The starting design is an antibody Fv set against a DUF4279 domain-containing protein from Archangiaceae, with VL lying over a helix and the loop after it, and VH reaching across the neighbouring strands. All structures and binding outcomes described here come from computation, not measurement.

Target: MCIVTWFVSGRDFDVDGFLKRFPAFECDDSWRRGDDGLARKVREDSGFSLTLFEGKNPKGAVQAVRSALDQRRDVYAALAELSVQSKLHFGLYVGAKDSFVPALSLAAEDLEFFARLGVTVVVLGYPVSDDD

Starting design: VH: DVQLQESGPSLVKPSQTLSLTCSVTGDSISSARWSWIRKFPGNRLEYMGFVLPFEKTYYNPSLKSRISITRDTSKNQYYLDLNSVTTEDTATYYCANGRPRYWGQGTLVTVSA VL: DIVLTQSPATLSVTPGNSVSLSCRASQSVSSRLHWYQQKSHESPRLLIKYADALESGIPSRFSGSGSGTDFTLSINSVETEDFGMYFCQQDYSKPLTFGGGTKLEIK

Folding the sequences together gives this model.
């Protein structure tokens, strides 16, 4: 299992105003500073998230993510004017029967693409058990 | 264009599980938000919940112990299961995508003994 | 839960006249308020996003305004096709909620 989620957040980010500015853009989830978060903790910033890829393994994930971001250049260009963090979480589920050792490959041109966009790439390994 | 079509029983007995299928064409359900919404007699709409990628779900708290929304991306379908129904669950059920922007035609489900 | 109160419950109008429909939220929803139309035996249709952004393919006689708690849907020169139910909906806070609706009917 591989899931890639785009997170955009900032302590003073006006997420509702931003989403109104791009009414055709639909995200998965959005939150504001002070909202209830995970484990009964409150959100310390405001932001949104969008899943850009879901698959059995990471094959094709990088190209799917680049294509998805290219389709949203107006949104991303506007974010560059703001004090926000833009992160891509590549979630890799490790140890499953059909994807025991997942491999994520980032070519030099892929790294340049993400660097030009100012996006932080975060890779998360999640151990799994087929018996659980 | 995205098209959604509900299918399932039109009559369910009290205490049974209501199970509906939404078949989607024109886009993949592997991304975005896929919702179930119902309209009661008297024109009241209720947002029941939605499913996101990686089976992330949101359920209306009024339904939380009874509702399940799941996906089968290989069939491009998603599902509603509503357990332990009563006559108060009689409604027209819609599947929907986006905010929602796209709606199915709706299917009337009557809960009656 | 955020309660959306729509008024009036029923609005009778002669075609050609203009109308305004009100939606009031029990607490601020910022600009996260959307409007839908539902005609008899049809599925709901999205009209307005984010209080005032007209959905593609919706006639320009529809417009929306407001923010926070008070929102208005306006229909300039009502046409016979416009009769039906109108619902507001918020996605500012979970649970996502709809207003009780306004029925627009011929006078």
């Amino acid at each position: 299992m591989c899931i890639v989620t785009w997170f955009v957040s900032g302590r003073d980010f006006d997420v509702d105003g931003f989403l109104k500015r791009f009414p055709a853009f639909e995200c998965d989830d959005s939150w504001r500073r002070g909202d209830d978060g995970l484990a009964r903790k409150v959100r310390e910033d405001s932001g949104f998230s969008l899943t850009l890829f879901e698959g059995k393994n990471p094959k094709g994930a990088v190209q799917a993510v680049r294509s998805a971001l290219d389709q949203r250049r107006d949104v991303y260009a506007a974010l560059a004017e703001l004090s926000v963090q833009s992160k891509l979480h590549f979630g890799l589920y490790v140890g499953a029967k059909d994807s025991f050792v997942p491999a994520l490959s980032l070519a030099a041109e892929d790294l340049e693409f993400f660097a030009r966009l100012g996006v932080t790439v975060v890779v998360l390994g999640y151990p799994v058990s087929d018996d659980d | 264009d995205v098209q959604l079509q509900e299918s399932g029983p039109s009559l369910v007995k009290p205490s049974q599980t209501l199970s509906l299928t939404c078949s989607v064409t024109g886009d993949s359900i592997s991304s975005a938000r896929w919702s179930w919404i119902r309209k009661f007699p008297g024109n009241r709409l209720e947002y029941m919940g939605f499913v996101l990628p990686f089976e992330k779900t949101y359920y209306n708290p009024s339904l939380k112990s009874r509702i399940s929304i799941t996906r089968d991306t290989s069939k491009n379908q998603y599902y509603l299961d509503l357990n332990s129904v009563t006559t108060e669950d009689t409604a027209t059920y819609y599947c929907a995508n986006g905010r929602p922007r796209y709606w199915g035609q709706g299917t009337l489900v009557t809960v009656s003994a | 839960d955020i309660v959306l109160t729509q008024s009036p419950a029923t609005l009778s109008v002669t075609p050609g006249n203009s109308v305004s429909l009100s939606c009031r939220a029990s607490q601020s929803v910022s600009s996260r308020l959307h409007w839908y139309q539902q005609k008899s035996h049809e599925s709901p249709r999205l009209l307005i996003k984010y209080a005032d952004a007209l959905e593609s393919g919706i006639p320009s006689r529809f417009s929306g305004s407001g923010s926070g708690t008070d929102f208005t849907l306006s229909i300039n020169s009502v046409e016979t096709e416009d009769f039906g139910m109108y619902f507001c909906q918020q996605d500012y806070s979970k649970p996502l909620t709809f207003g009780g609706g306004t029925k627009l009917e011929i006078k």

Residues are numbered sequentially along each chain, not by an antibody scheme. VL R32, D52 and K94 form salt bridges with target D16, K20 and D29, respectively. VL Y50 rests on target L19, K20 and P23, and VL Y92 holds target R32. Across the interface, VH F54 lies against target M1, I3 and Y93, VH R33 hydrogen-bonds to the backbone of target D28, and VH R71 pairs with target E54. This is the first working design.

With VH K56→Y, the modelled interface deteriorates sharply. This CDR-H2 lysine has no steady target contact, yet the tyrosine variant cannot be placed reliably on the target. The contacts offer no explanation, and the lysine stays.

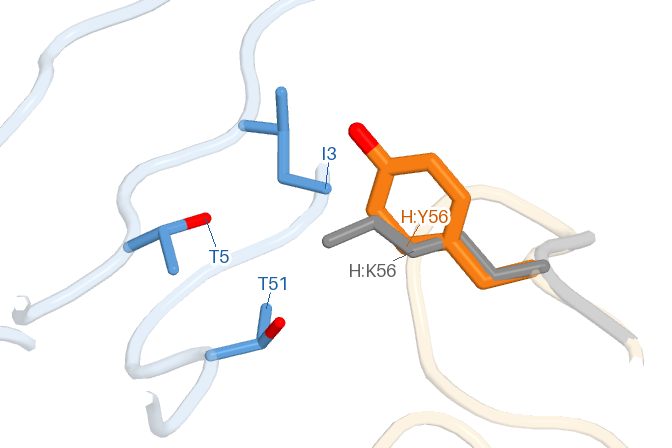
VH K56→Y overlaid on the earlier pose near target I3, T5 and T51, with the old side chain gray, the new one orange and target residues blue. Dashes in these pictures mark polar contacts in a single prediction; the description keeps to bonds found in a majority of the models.

VL Y92→K also brings a large deterioration in the modelled interface. The CDR-L3 tyrosine lies against target R32 and hydrogen-bonds to it, while the lysine variant has no dependable pose. Losing the ring and putting a positive charge beside an arginine could both contribute.

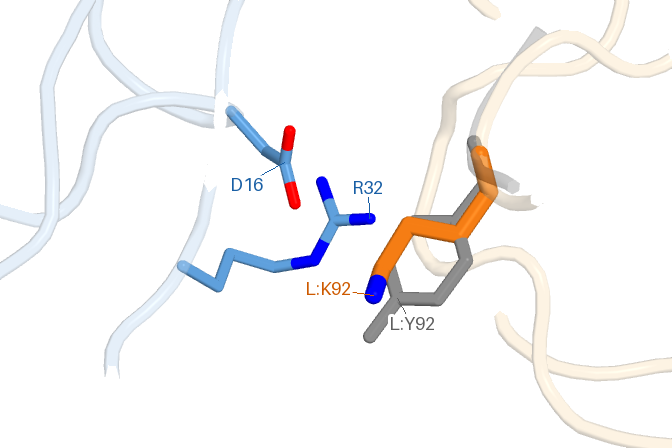
VL Y92→K overlaid on the earlier pose beside target D16 and R32.

For VH K56→Q, the modelled interface deteriorates badly, again without a trustworthy pose. Glutamine is flexible and polar, so the bulk of tyrosine is unlikely to be the whole story here. Both replacements remove a positive charge, which may matter near this acidic target even without a steady contact.

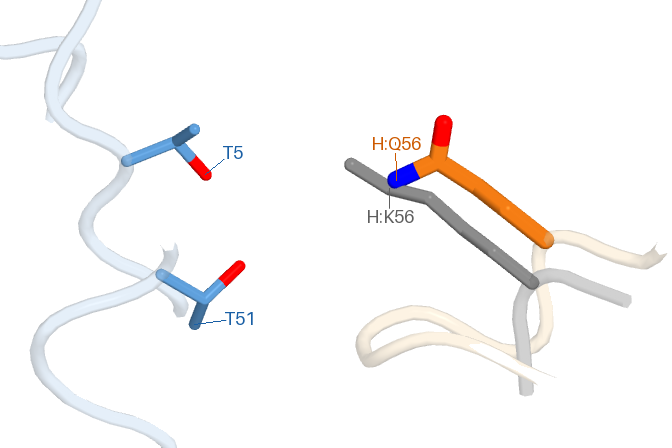
VH K56→Q near target T5 and T51.

The pair VH L52→S/VL D52→S makes the modelled interface deteriorate severely. The leucine leans on target D28 and the aspartate pairs with target K20; with two serines, the binding arrangement becomes uncertain. Each chain gives up a contact, so neither mutation can be blamed alone.

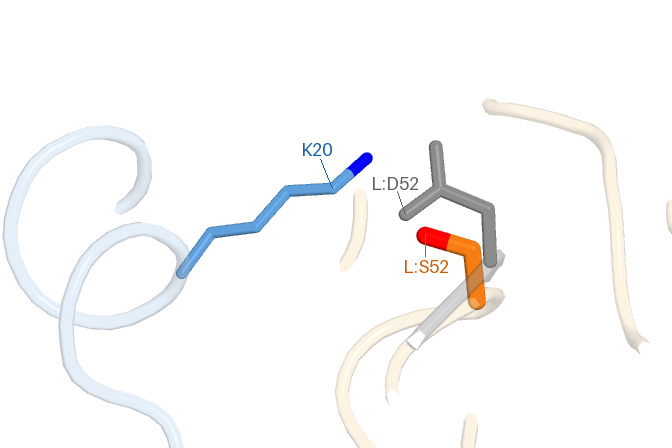
VL D52→S beside target K20.

With VH S31→I, the modelled interface improves. The CDR-H1 serine makes no lasting contact, whereas isoleucine settles against target T51 and F53. A branched hydrophobic side chain probably covers strand surface that serine leaves unused. This variant becomes the working design.

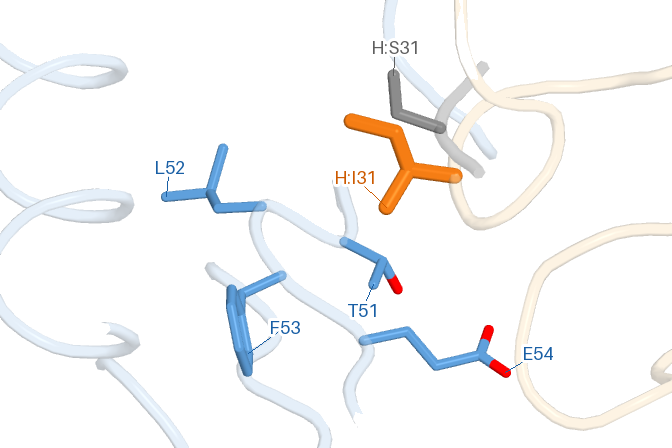
VH S31→I with target T51, L52, F53 and E54.

VH I31→T/F54→P causes the modelled interface to deteriorate. Threonine still meets target T51 but touches L52 in place of F53. Proline keeps the phenylalanine's contacts with target M1 and I3 but no longer reaches Y93. Reduced hydrophobic coverage or a constrained CDR-H2 backbone could be responsible, and the pair is dropped.

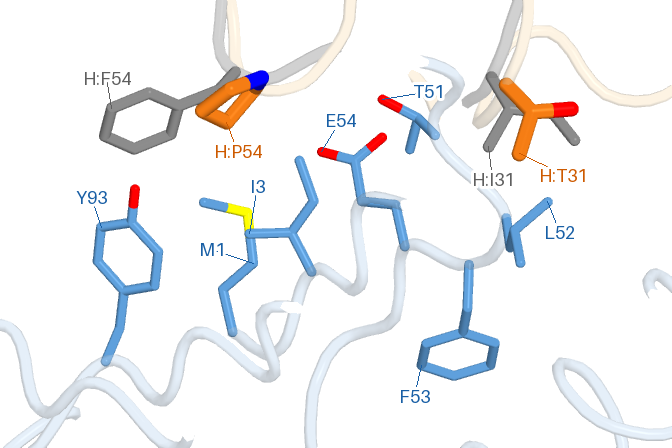
VH I31→T/F54→P with target M1, I3, T51, F53 and Y93.

The variant VH Y58→F/VL Y92→D shows a steep deterioration of the modelled interface and no reliable pose. VH Y58 has no steady contact, while VL Y92 now touches target D16 as well as R32. Aspartate might pair with that arginine, but it lacks the ring and brings like charge toward D16. That makes it the likelier cause, though the VH mutation is not excluded.

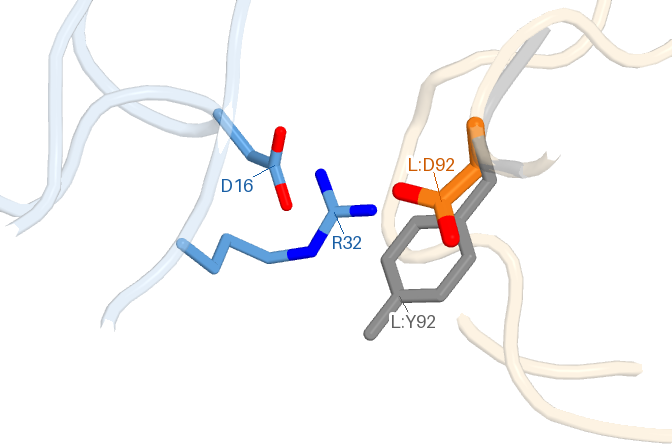
VL Y92→D overlaid on the earlier pose beside target D16 and R32.

After VL R32→D, the modelled interface deteriorates greatly. The CDR-L1 arginine forms a salt bridge with target D16 and a hydrogen bond with target S30, despite sitting close to target R32. The aspartate variant has no convincing pose. Reversing the charge removes one repulsion but presumably creates a costlier one with D16.

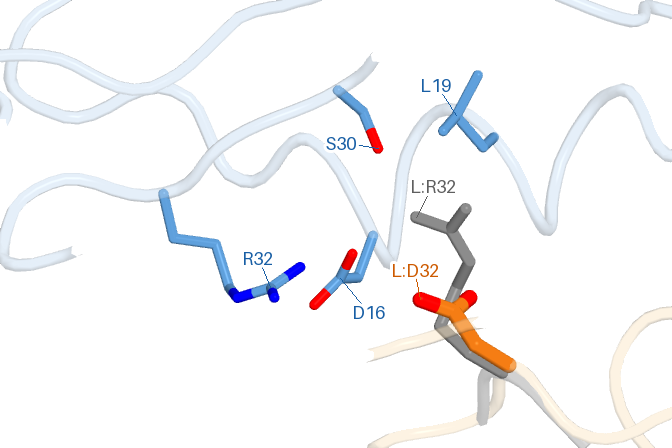
VL R32→D overlaid on the earlier pose among target D16, L19, S30 and R32.

With VH G98→L/VL Y92→F, the modelled interface deteriorates heavily. Leucine presses against target E26, which the CDR-H3 glycine only grazes. Phenylalanine keeps the packing and backbone hydrogen bond with target R32, but loses the other hydrogen bond and the contact with target D16. Either crowding at E26 or the missing hydroxyl could account for the result.

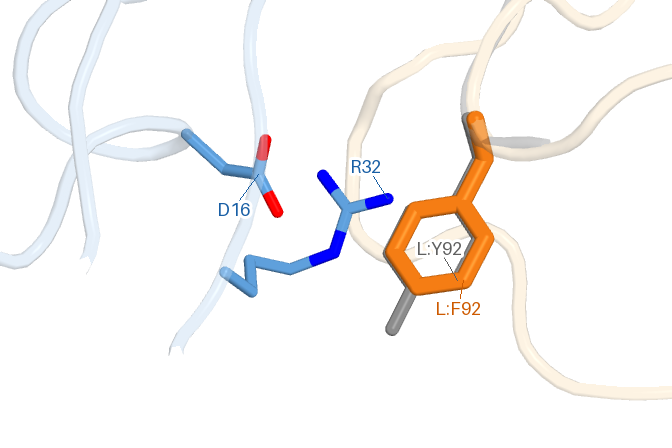
VL Y92→F beside target D16 and R32.

VH P53→S leaves the modelled interface about level. Serine touches target T51 just as proline does, suggesting that the ring is dispensable. A salt bridge that VH K56 makes with target D29 in the working design disappears without evident cost, so that pairing alone hardly explains the earlier sensitivity of the lysine. Proline is retained.

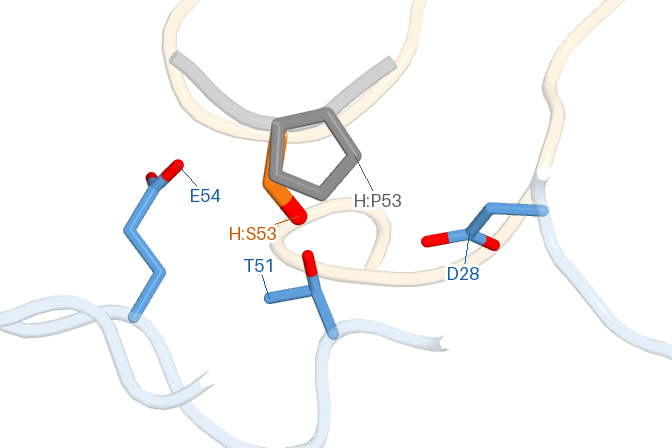
VH P53→S with target D28, T51 and E54.

Under VL K49→R/Y50→A, the modelled interface deteriorates markedly. Arginine reproduces the framework lysine's packing and hydrogen bond to target P23. Alanine, however, only brushes target K20, where tyrosine covers L19, K20 and P23, and VL A53 also loses P23. The contacts point toward the shortened CDR-L2 side chain, although the mutations are not separated.

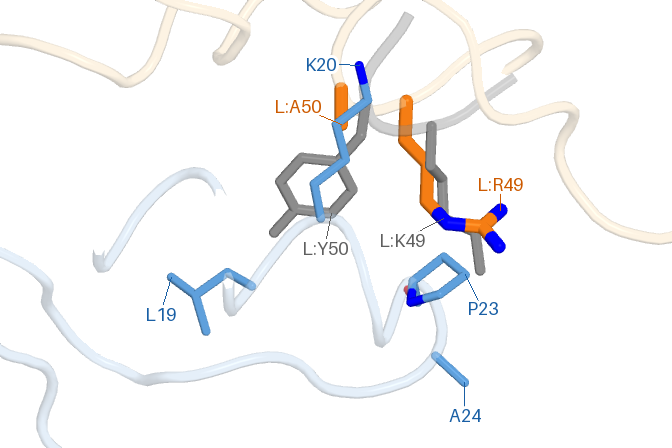
VL K49→R/Y50→A against target L19, K20, P23 and A24.

The modelled interface is essentially unchanged by VH P53→H. Histidine keeps target T51 and adds I3, and VH I31 gains target E54, while VL S31 slips off target K20. The position seems tolerant of both small and larger side chains, and the working design keeps its proline.

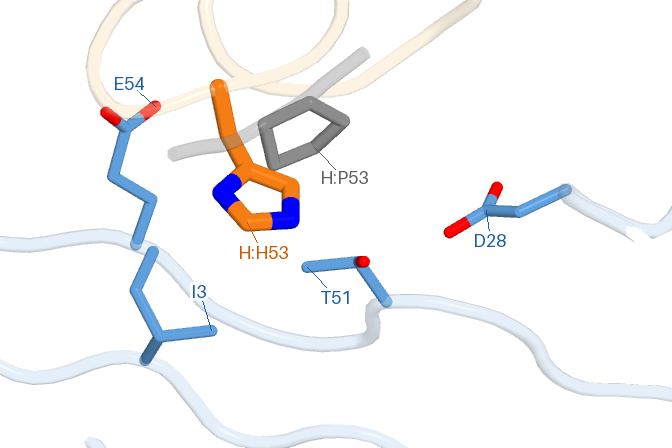
VH P53→H with target I3, D28, T51 and E54.

With VH S30→H/VL Y50→Q, the modelled interface improves. Histidine exchanges the serine's faint contact with target E54 for an equally faint one with target L50. Glutamine lets go of target L19 but preserves the packing on K20 and P23 and the backbone hydrogen bond to K20. Elsewhere, VH P53 gains target I3, VH F54 gains target Y126, and VH R99 forms a backbone hydrogen bond with target E26. VL R32 loses its packing on target D16 but keeps the salt bridge. These scattered changes suggest a small resettling of the Fv that cannot be credited to one mutation. Both enter the working design.

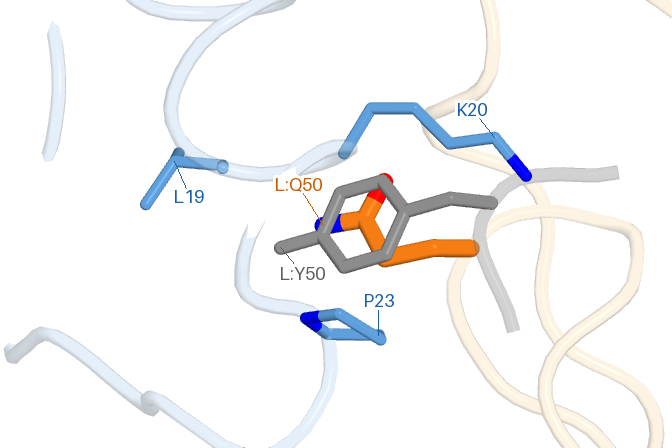
VL Y50→Q against target L19, K20 and P23.

VH G98→Y produces a major deterioration of the modelled interface. Tyrosine makes fuller contact with target E26 than glycine does, but VH R99 loses its backbone hydrogen bond to that residue and VL K49 loses target A24. As with the leucine variant, this suggests that the site has little room for bulk, or that the loop needs glycine's backbone freedom.

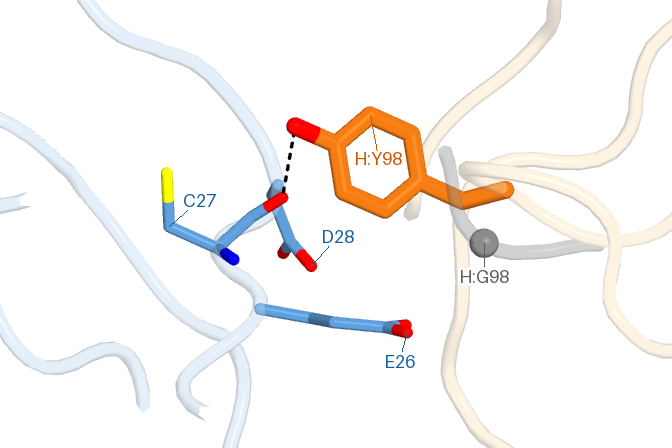
VH G98→Y beside target E26, C27 and D28.

For VH F54→Q, the modelled interface holds roughly steady. Phenylalanine lies against target I3, Y93 and Y126; glutamine keeps I3, gives up Y126 and hydrogen-bonds to Y93. The polar bond may compensate for the lost aromatic packing. With no clear gain, phenylalanine stays.

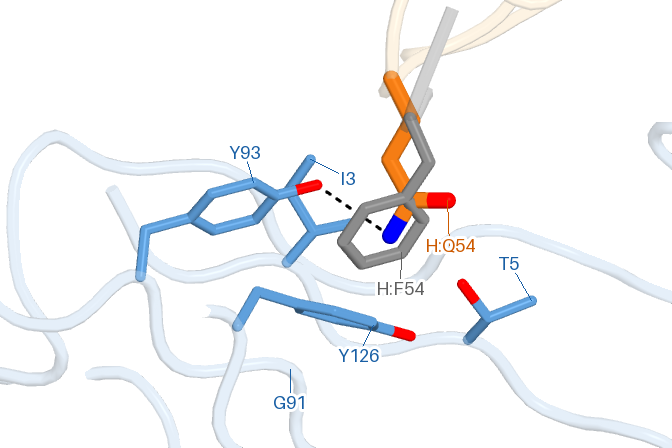
VH F54→Q with target I3, T5, Y93 and Y126.

VH F50→I/VL D52→N makes the modelled interface deteriorate substantially. Isoleucine loses the phenylalanine's marginal contact with target D29, and asparagine reduces the salt bridge with target K20 to a hydrogen bond. VH L52 gains target D29, but VL S30 and K49 lose target D16 and A24, respectively. Both variants that neutralize VL D52 fare poorly, which suggests its charge matters, though each carries a second mutation.

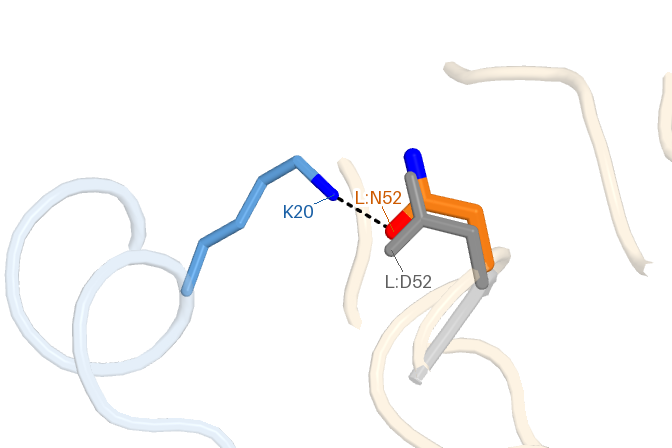
VL D52→N beside target K20.

The best design overall carries VH S30→H/S31→I and VL Y50→Q. Its interface is confidently predicted and greatly improved over the start.

Final design: VH: DVQLQESGPSLVKPSQTLSLTCSVTGDSIHIARWSWIRKFPGNRLEYMGFVLPFEKTYYNPSLKSRISITRDTSKNQYYLDLNSVTTEDTATYYCANGRPRYWGQGTLVTVSA VL: DIVLTQSPATLSVTPGNSVSLSCRASQSVSSRLHWYQQKSHESPRLLIKQADALESGIPSRFSGSGSGTDFTLSINSVETEDFGMYFCQQDYSKPLTFGGGTKLEIK

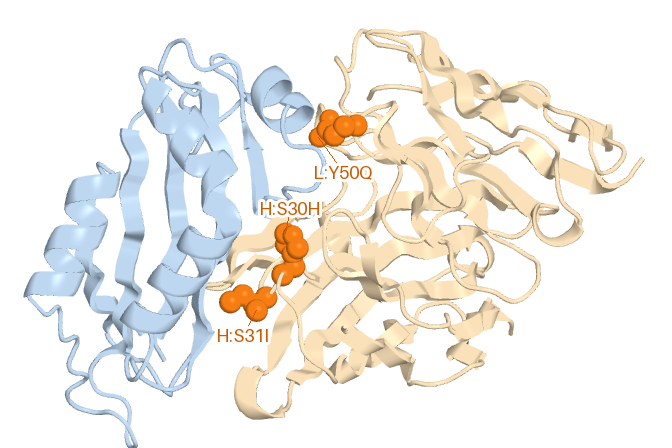
The final complex, with the target pale blue, the binder pale orange and side chains that differ from the start shown as orange spheres.

On this target, the predictions favor complementary charges along the helix and loop, together with packing across the strands. Target D16 suits an arginine at VL 32, and target K20 appears to prefer an aspartate at VL 52. In the final model, VH K56 and VL K94 pair with target D29, VH R71 with E54, and VH R99 with E26. Target R32 is best served by the tyrosine at VL 92, which supplies both a ring and hydrogen bonding.

For packing, the predictions favor a hydrophobic side chain such as isoleucine at VH 31, against target T51 and F53. VL 50 seems to need enough length to cover target K20 and P23, and VH 54 enough reach to engage target I3 and Y93; glutamine can serve at either, so neither has to be aromatic. VH 53 is permissive. The changes to avoid are bulk at VH G98, replacement of VH K56 or VL Y92, charge reversal at VL R32 and, less certainly, neutralizing VL D52 or cutting VL 50 down to alanine.